Designing a nanobody against a Legionellales sulfurtransferase

Our target is a sulfurtransferase from a Legionellales bacterium: MIKEISSSEAYGILQESVDAVLIDVRTKMEYEYVGHPKDSIHIALKEPPEWKTFSSFVHDVSSLLKEKFPDVGDLPSIKIFLICRSGKRSSEAALLLEADGYKYLFNVYDGFEGDKNINGHRNLINGWRFSNLPWEQN

Our starting binder is a nanobody of 113 residues: EVQLVESGGGVVQPGGSLRLSCVASRIDLEYYRMAWYRQTPGNQRDWLATIWNDGDILYADSVKGRFTVSRDNAKNTVYLQMNSLRPEDTALYYCRDFTNNYWGQGTLVTVSS

Let's look at the site, numbering each chain sequentially rather than by an antibody scheme. On a target helix, Lys88 meets the nanobody's CDR2 loop, lying against Trp52 and forming salt bridges with Asp54 and Asp56. The binder's Leu58 rests on the target's helical Ser91, Glu92 and Leu95. Target loops present Tyr109 and Asp115 to CDR1 and CDR3, and the target's first few residues, including Glu4, meet the framework.

All the structures and binding effects here are computed, not measured, and they may be mistaken. Each variant is built on the running best, which at first is the starting design.

Variant 1. We put isoleucine in place of Tyr59, in CDR2, and here is the call: predicted binding is far down. The tyrosine only grazes the target's Leu95, yet with isoleucine the complex has no reliable modelled arrangement. So slight a contact does not explain the loss. Perhaps the ring supports the nanobody's own structure.

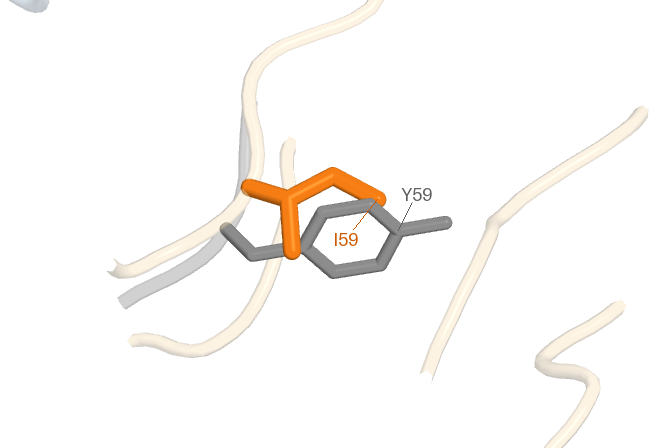
Isoleucine in place of Tyr59, with no target residue near enough to draw; close-ups show the old side chain in gray, the new in orange and target residues in blue. Each close-up shows one of several predicted models, with close polar atoms joined by dashes; the text follows the consensus of the predictions, so the two can differ.

Variant 2. With isoleucine in place of Tyr31, in CDR1, the complex is predicted to hold together more tightly than with the running best. Both side chains lie against the target's Ile118, so the contacts offer no clear reason. A compact hydrocarbon may simply suit that nonpolar neighbour better. We carry Ile31 forward.

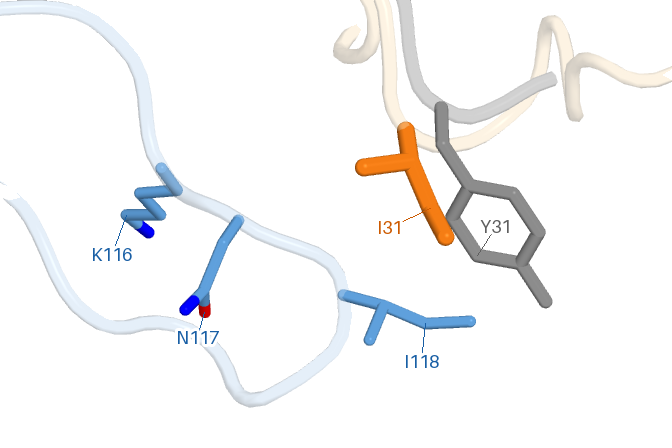
Isoleucine in place of Tyr31, beside the target's Lys116, Asn117 and Ile118.

Variant 3. Putting proline in place of Arg96, in CDR3, is expected to loosen the nanobody's grip greatly. Arginine lies against the target's Tyr109 and hydrogen-bonds to it, whereas the proline variant cannot be placed on the target with confidence. Proline has neither arginine's reach nor its hydrogen-bond donors, and its rigid ring may also distort the base of the loop.

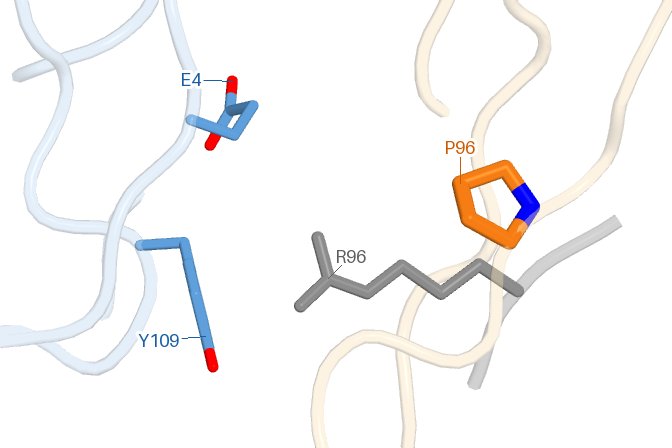
Proline in place of Arg96, with the target's Glu4 and Tyr109.

Variant 4. With histidine in place of Leu58, in CDR2, the computed affinity is much higher than that of the running best. Leucine at this stage touches the target's Ser91 and Glu92. Histidine keeps those contacts, reaches Lys88 and Leu95, and hydrogen-bonds to Ser91. A flat, polar ring plausibly suits this largely polar stretch of helix. Elsewhere, the binder's Asp56 settles against Lys88, while its Ile31 leaves the target's Ile118. His58 joins the running best.

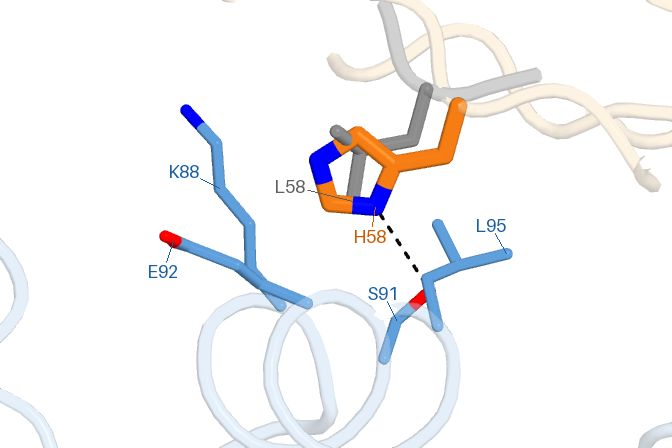
Histidine in place of Leu58, with the target's Lys88, Ser91, Glu92 and Leu95.

Variant 5. Predicted binding with proline in place of Asp56, in CDR2, is weaker. The aspartate presses against the target's Lys88 and pairs with its positive charge, while proline makes no lasting contact with the target. Losing that salt bridge is a likely cause, though a stiffer backbone could contribute.

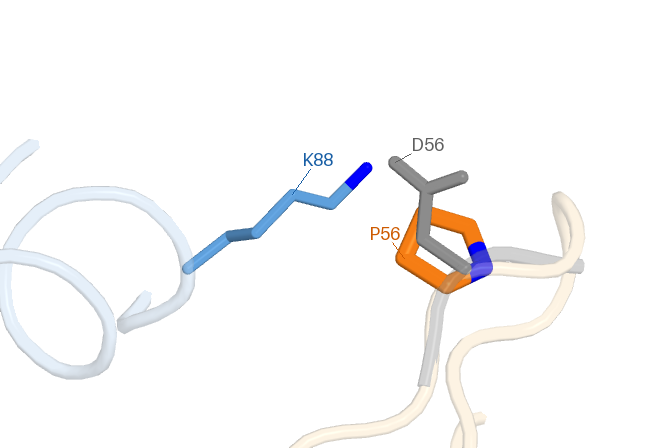
Proline in place of Asp56, near the target's Lys88.

Variant 6. Now take glutamate in place of Tyr32 in CDR1, threonine in place of His58 in CDR2, and arginine in place of Thr99 in CDR3. The call is that modelled binding is sharply down. Glu32 loses tyrosine's hydrogen bond to the backbone of the target's Lys116, and Thr58 only brushes the helix. Arg99 bonds to that same backbone and still touches the target's Ile125, but gives up Asp115. The hydrogen bond from the binder's Arg96 to the target's Tyr109 also goes. With losses so widespread, we cannot blame any one substitution.

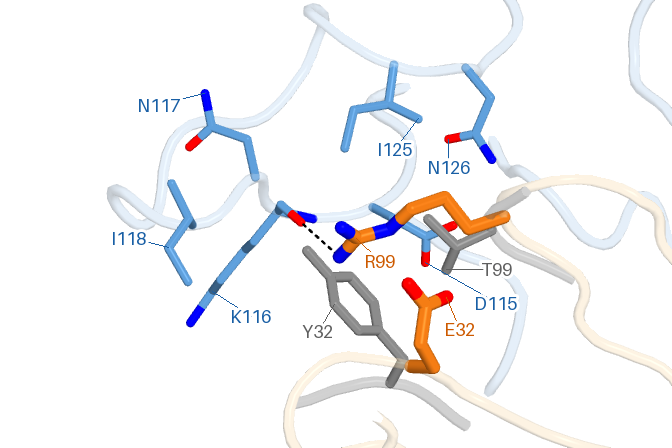
Arginine in place of Thr99 and glutamate in place of Tyr32, with target residues including Asp115, Lys116 and Ile125.

Variant 7. With phenylalanine in place of Tyr32, histidine in place of Tyr59 and tyrosine in place of Phe98, one in each CDR, the modelled complex is about as tight as before. Phe32 lacks a hydroxyl and loses the hydrogen bond to the target's Lys116. His59, like tyrosine, skims the target's Leu95. Tyr98 stays against the target's Glu4 and Tyr109 and adds a hydrogen bond to Glu4. Gain and loss may cancel, and the running best stands.

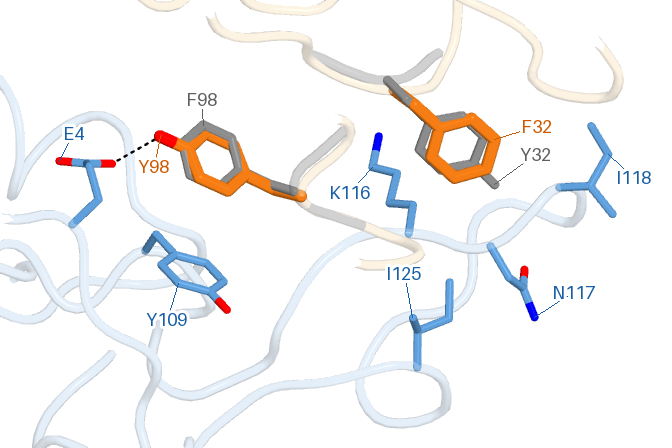
Tyrosine in place of Phe98 and phenylalanine in place of Tyr32, with target residues including Glu4, Tyr109, Lys116 and Ile125.

Variant 8. Grafting phenylalanine in place of Asp56 onto the running best greatly loosens its predicted grip. The ring still leans on the target's Lys88 but cannot form a salt bridge, and renewed contact between the binder's Ile31 and the target's Ile118 does not compensate. I infer that merely touching this lysine is no replacement for pairing with its charge.

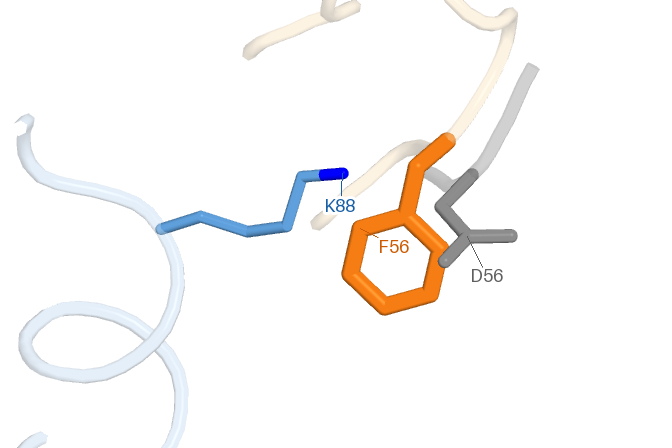
Phenylalanine in place of Asp56, near the target's Lys88.

Variant 9. With lysine in place of Tyr32, tryptophan in place of Asp54 and glutamate in place of Asp56, the expected affinity is far lower. No dependable bound structure emerges, so we know only what is at stake: Tyr32's hydrogen bond to the target's Lys116, and the aspartates' salt bridges to its Lys88. A bulky, neutral ring at binder position 54 is a reasonable suspect, but this variant does not isolate it.

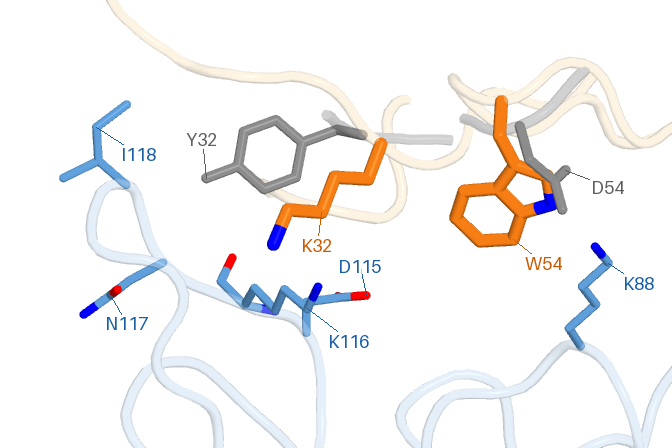
Lysine in place of Tyr32 and tryptophan in place of Asp54, laid onto the earlier design's pose, with target residues including Lys88 and Lys116.

Variant 10. Computed binding with aspartate in place of Arg33, in CDR1, is much weaker. The arginine hydrogen-bonds to the target's backbone at Ser86 and Tyr109 and forms a salt bridge with Asp115. With aspartate, the nanobody finds no convincing position. A short acid cannot donate those bonds, and it probably repels Asp115.

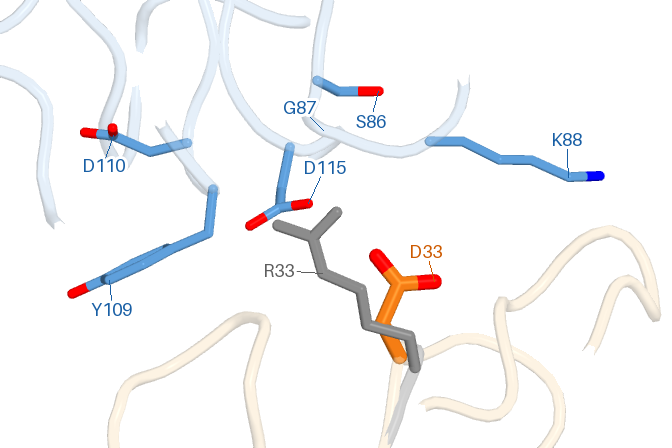
Aspartate in place of Arg33, laid onto the earlier design's pose, with target residues including Ser86, Tyr109 and Asp115.

Variant 11. Here is the call for glutamate in place of Asp54, in CDR2: predicted binding is essentially flat. Either acid forms the salt bridge to the target's Lys88, whose flexible side chain can presumably accommodate the extra length. We keep Asp54.

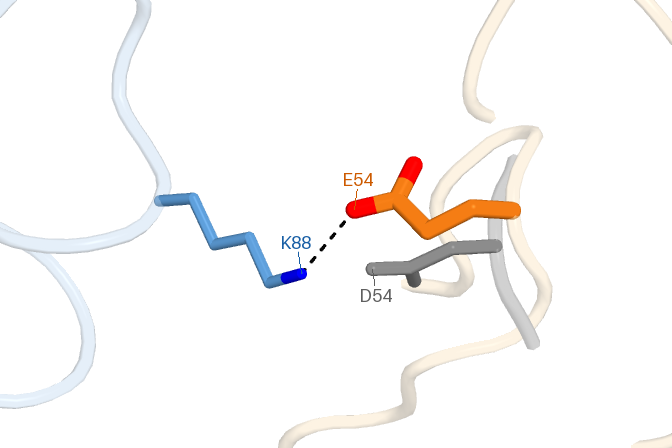
Glutamate in place of Asp54, near the target's Lys88.

Variant 12. With tryptophan in place of Tyr32, glutamine in place of Phe98 and serine in place of Thr99, the complex is predicted to be tighter than with the running best. In CDR1, Trp32 trades the hydrogen bond to the target's Lys116 for contact with Asn117 and Ile125. In CDR3, Gln98 hydrogen-bonds to the target's Glu4 while staying against Tyr109. Ser99 keeps the bond to the target's Asp115, leaves Ile125 and adds a backbone hydrogen bond to Asn126. The binder's Arg33 now also lies against Tyr109, though its Trp47 leaves the target's Leu95. A broad ring and well-placed polar groups may complement each other here, but we cannot divide the credit. All three substitutions go forward.

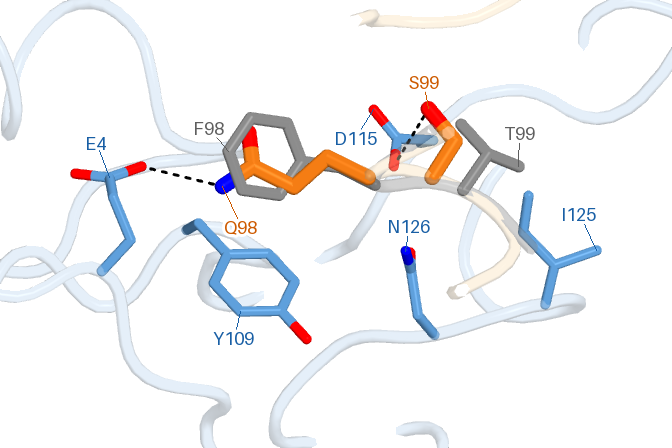
Serine in place of Thr99 and glutamine in place of Phe98, with the target's Glu4, Tyr109, Asp115, Ile125 and Asn126.

Variant 13. Putting leucine back in place of His58 loosens the modelled grip. Leucine touches the target's Ser91 and Glu92, but misses Lys88 and Leu95 and cannot hydrogen-bond to Ser91. The binder's Trp52 also parts from Ser91, while its framework Tyr37 meets the target's Glu4. This reversal supports histidine's value in the newer background too.

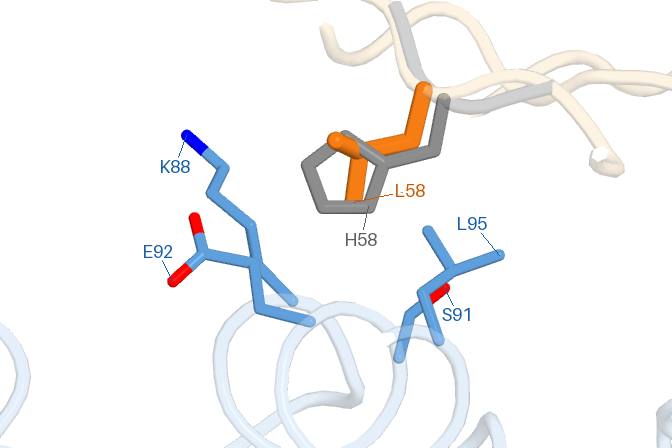
Leucine in place of His58, with the target's Lys88, Ser91, Glu92 and Leu95.

Variant 14. With proline in place of Asp56, this time on the updated running best, binding is predicted to be far weaker. We again remove an acid that touches and pairs with the target's Lys88, and now no trustworthy complex emerges. The intervening changes in CDR1 and CDR3 apparently cannot cover for this one in CDR2.

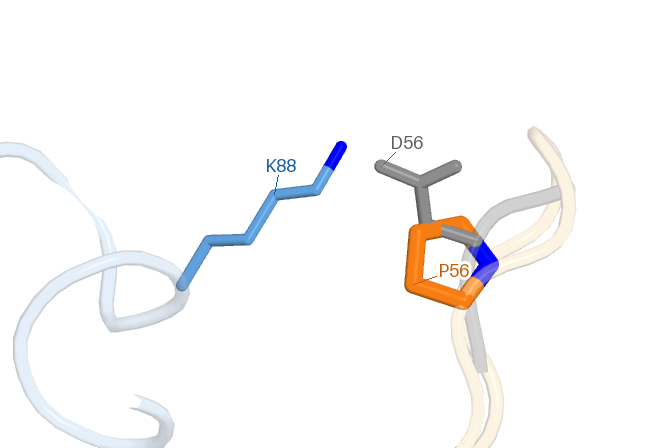
Proline in place of Asp56, with the target's Lys88.

Variant 15. Consider glutamate in place of both Asp54 and Asp56, with isoleucine in place of Gln98. The call is that computed binding is steeply down. Both glutamates keep their salt bridges to the target's Lys88. Ile98 touches the target's Tyr109 but loses the hydrogen bond to Glu4. The binder's Arg33 no longer rests against Tyr109, while its Trp47 regains the target's Leu95. Since Glu54 alone makes little difference in variant 11, suspicion falls on Glu56, Ile98 or the combination. Preserving the charges is evidently no guarantee.

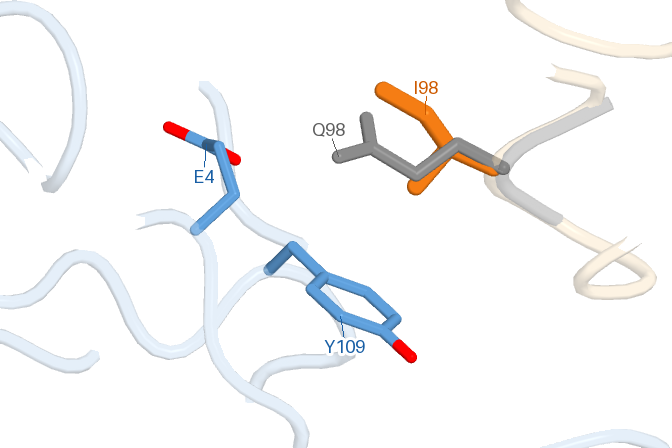
Isoleucine in place of Gln98, with the target's Glu4 and Tyr109.

Variant 16. With asparagine in place of His58, the complex is expected to be much less tight. Asparagine still hydrogen-bonds to the target's Ser91 and touches Leu95, but it loses Lys88 and Glu92, and the binder's Asp56 no longer presses against Lys88. So the hydrogen bond alone seems insufficient. Histidine's advantage probably lies in combining it with a ring that covers more of the helix.

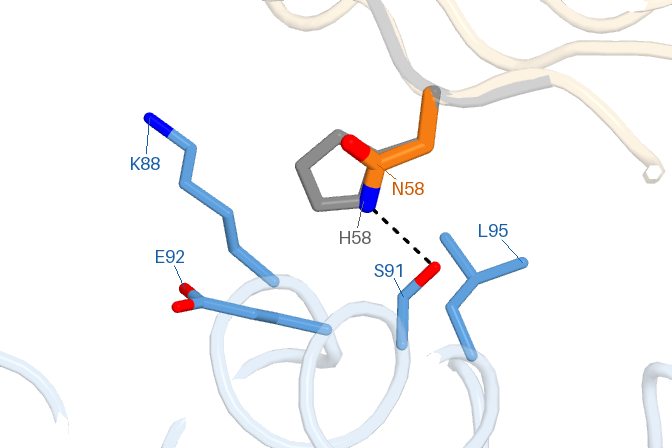
Asparagine in place of His58, with the target's Lys88, Ser91, Glu92 and Leu95.

Variant 17. Introducing leucine in place of Asp54 greatly loosens the predicted grip. Leucine is branched like aspartate but has no charge to offer the target's Lys88, and the variant's placement becomes uncertain. Set beside the tolerated glutamate, this suggests that charge matters more than exact length at this position.

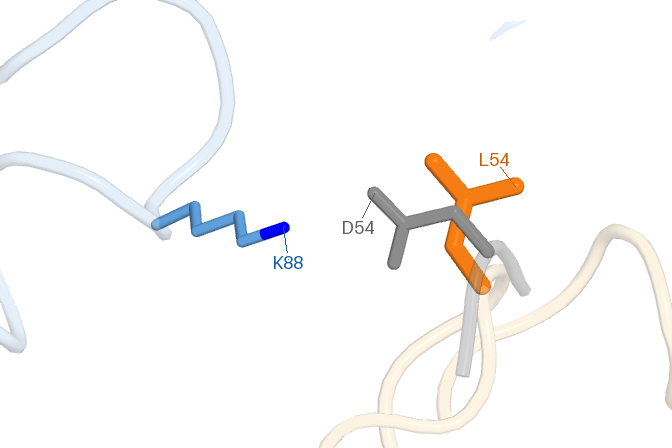
Leucine in place of Asp54, near the target's Lys88.

Variant 18. With serine in place of Asp56, leucine in place of Arg96 and threonine in place of Ser99, the modelled affinity is far below that of the running best. Ser56 touches the target's Lys88 without a salt bridge. Leu96 loses arginine's hold on the target's Tyr109 and finds no stable partner. Thr99 keeps its contacts with the target's Asp115 and Asn126 but lacks the hydrogen bond to Asp115. The binder's Arg33 also stops leaning on Tyr109. Any of these losses could contribute.

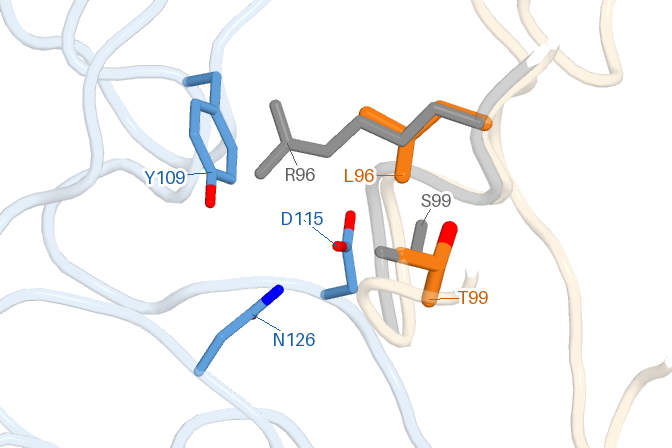
Threonine in place of Ser99 and leucine in place of Arg96, with the target's Tyr109, Asp115 and Asn126.

The best design overall is variant 12, which carries Ile31, Trp32, His58, Gln98 and Ser99. Its interface is modelled with confidence, and it is predicted to bind far better than the starting nanobody.

Here is its sequence: EVQLVESGGGVVQPGGSLRLSCVASRIDLEIWRMAWYRQTPGNQRDWLATIWNDGDIHYADSVKGRFTVSRDNAKNTVYLQMNSLRPEDTALYYCRDQSNNYWGQGTLVTVSS

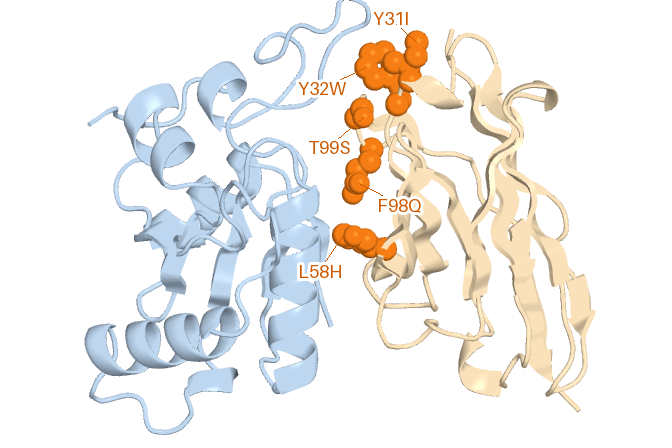
The whole final complex, with the target in pale blue, the binder in pale orange and the side chains that differ from the start as orange spheres.

So what does this target want? Around its Lys88, the predictions favor acids on the binder, alongside Trp52: aspartate or glutamate at position 54, and aspartate at 56. At binder position 58 they favor histidine, the largest single-step gain, which both covers the helix and hydrogen-bonds to the target's Ser91. Facing the target's loops, they favor keeping the binder's long hydrogen-bond donors, Arg33 for Asp115 and the nearby backbone, and Arg96 for Tyr109.

The predictions also favor a large aromatic at binder position 32, an amide at 98 and a small hydroxyl at 99, though only as a set. Isoleucine is preferred to tyrosine at 31, despite having no steady contact in the final complex. The framework's Asp46 and Trp47 lie against the target's first residues, but their importance is untested.

Finally, the predictions argue against uncharged residues at binder positions 54 and 56, an acid at 33, proline at 96, leucine or asparagine at 58, and isoleucine at 59, even though that last position hardly meets the target.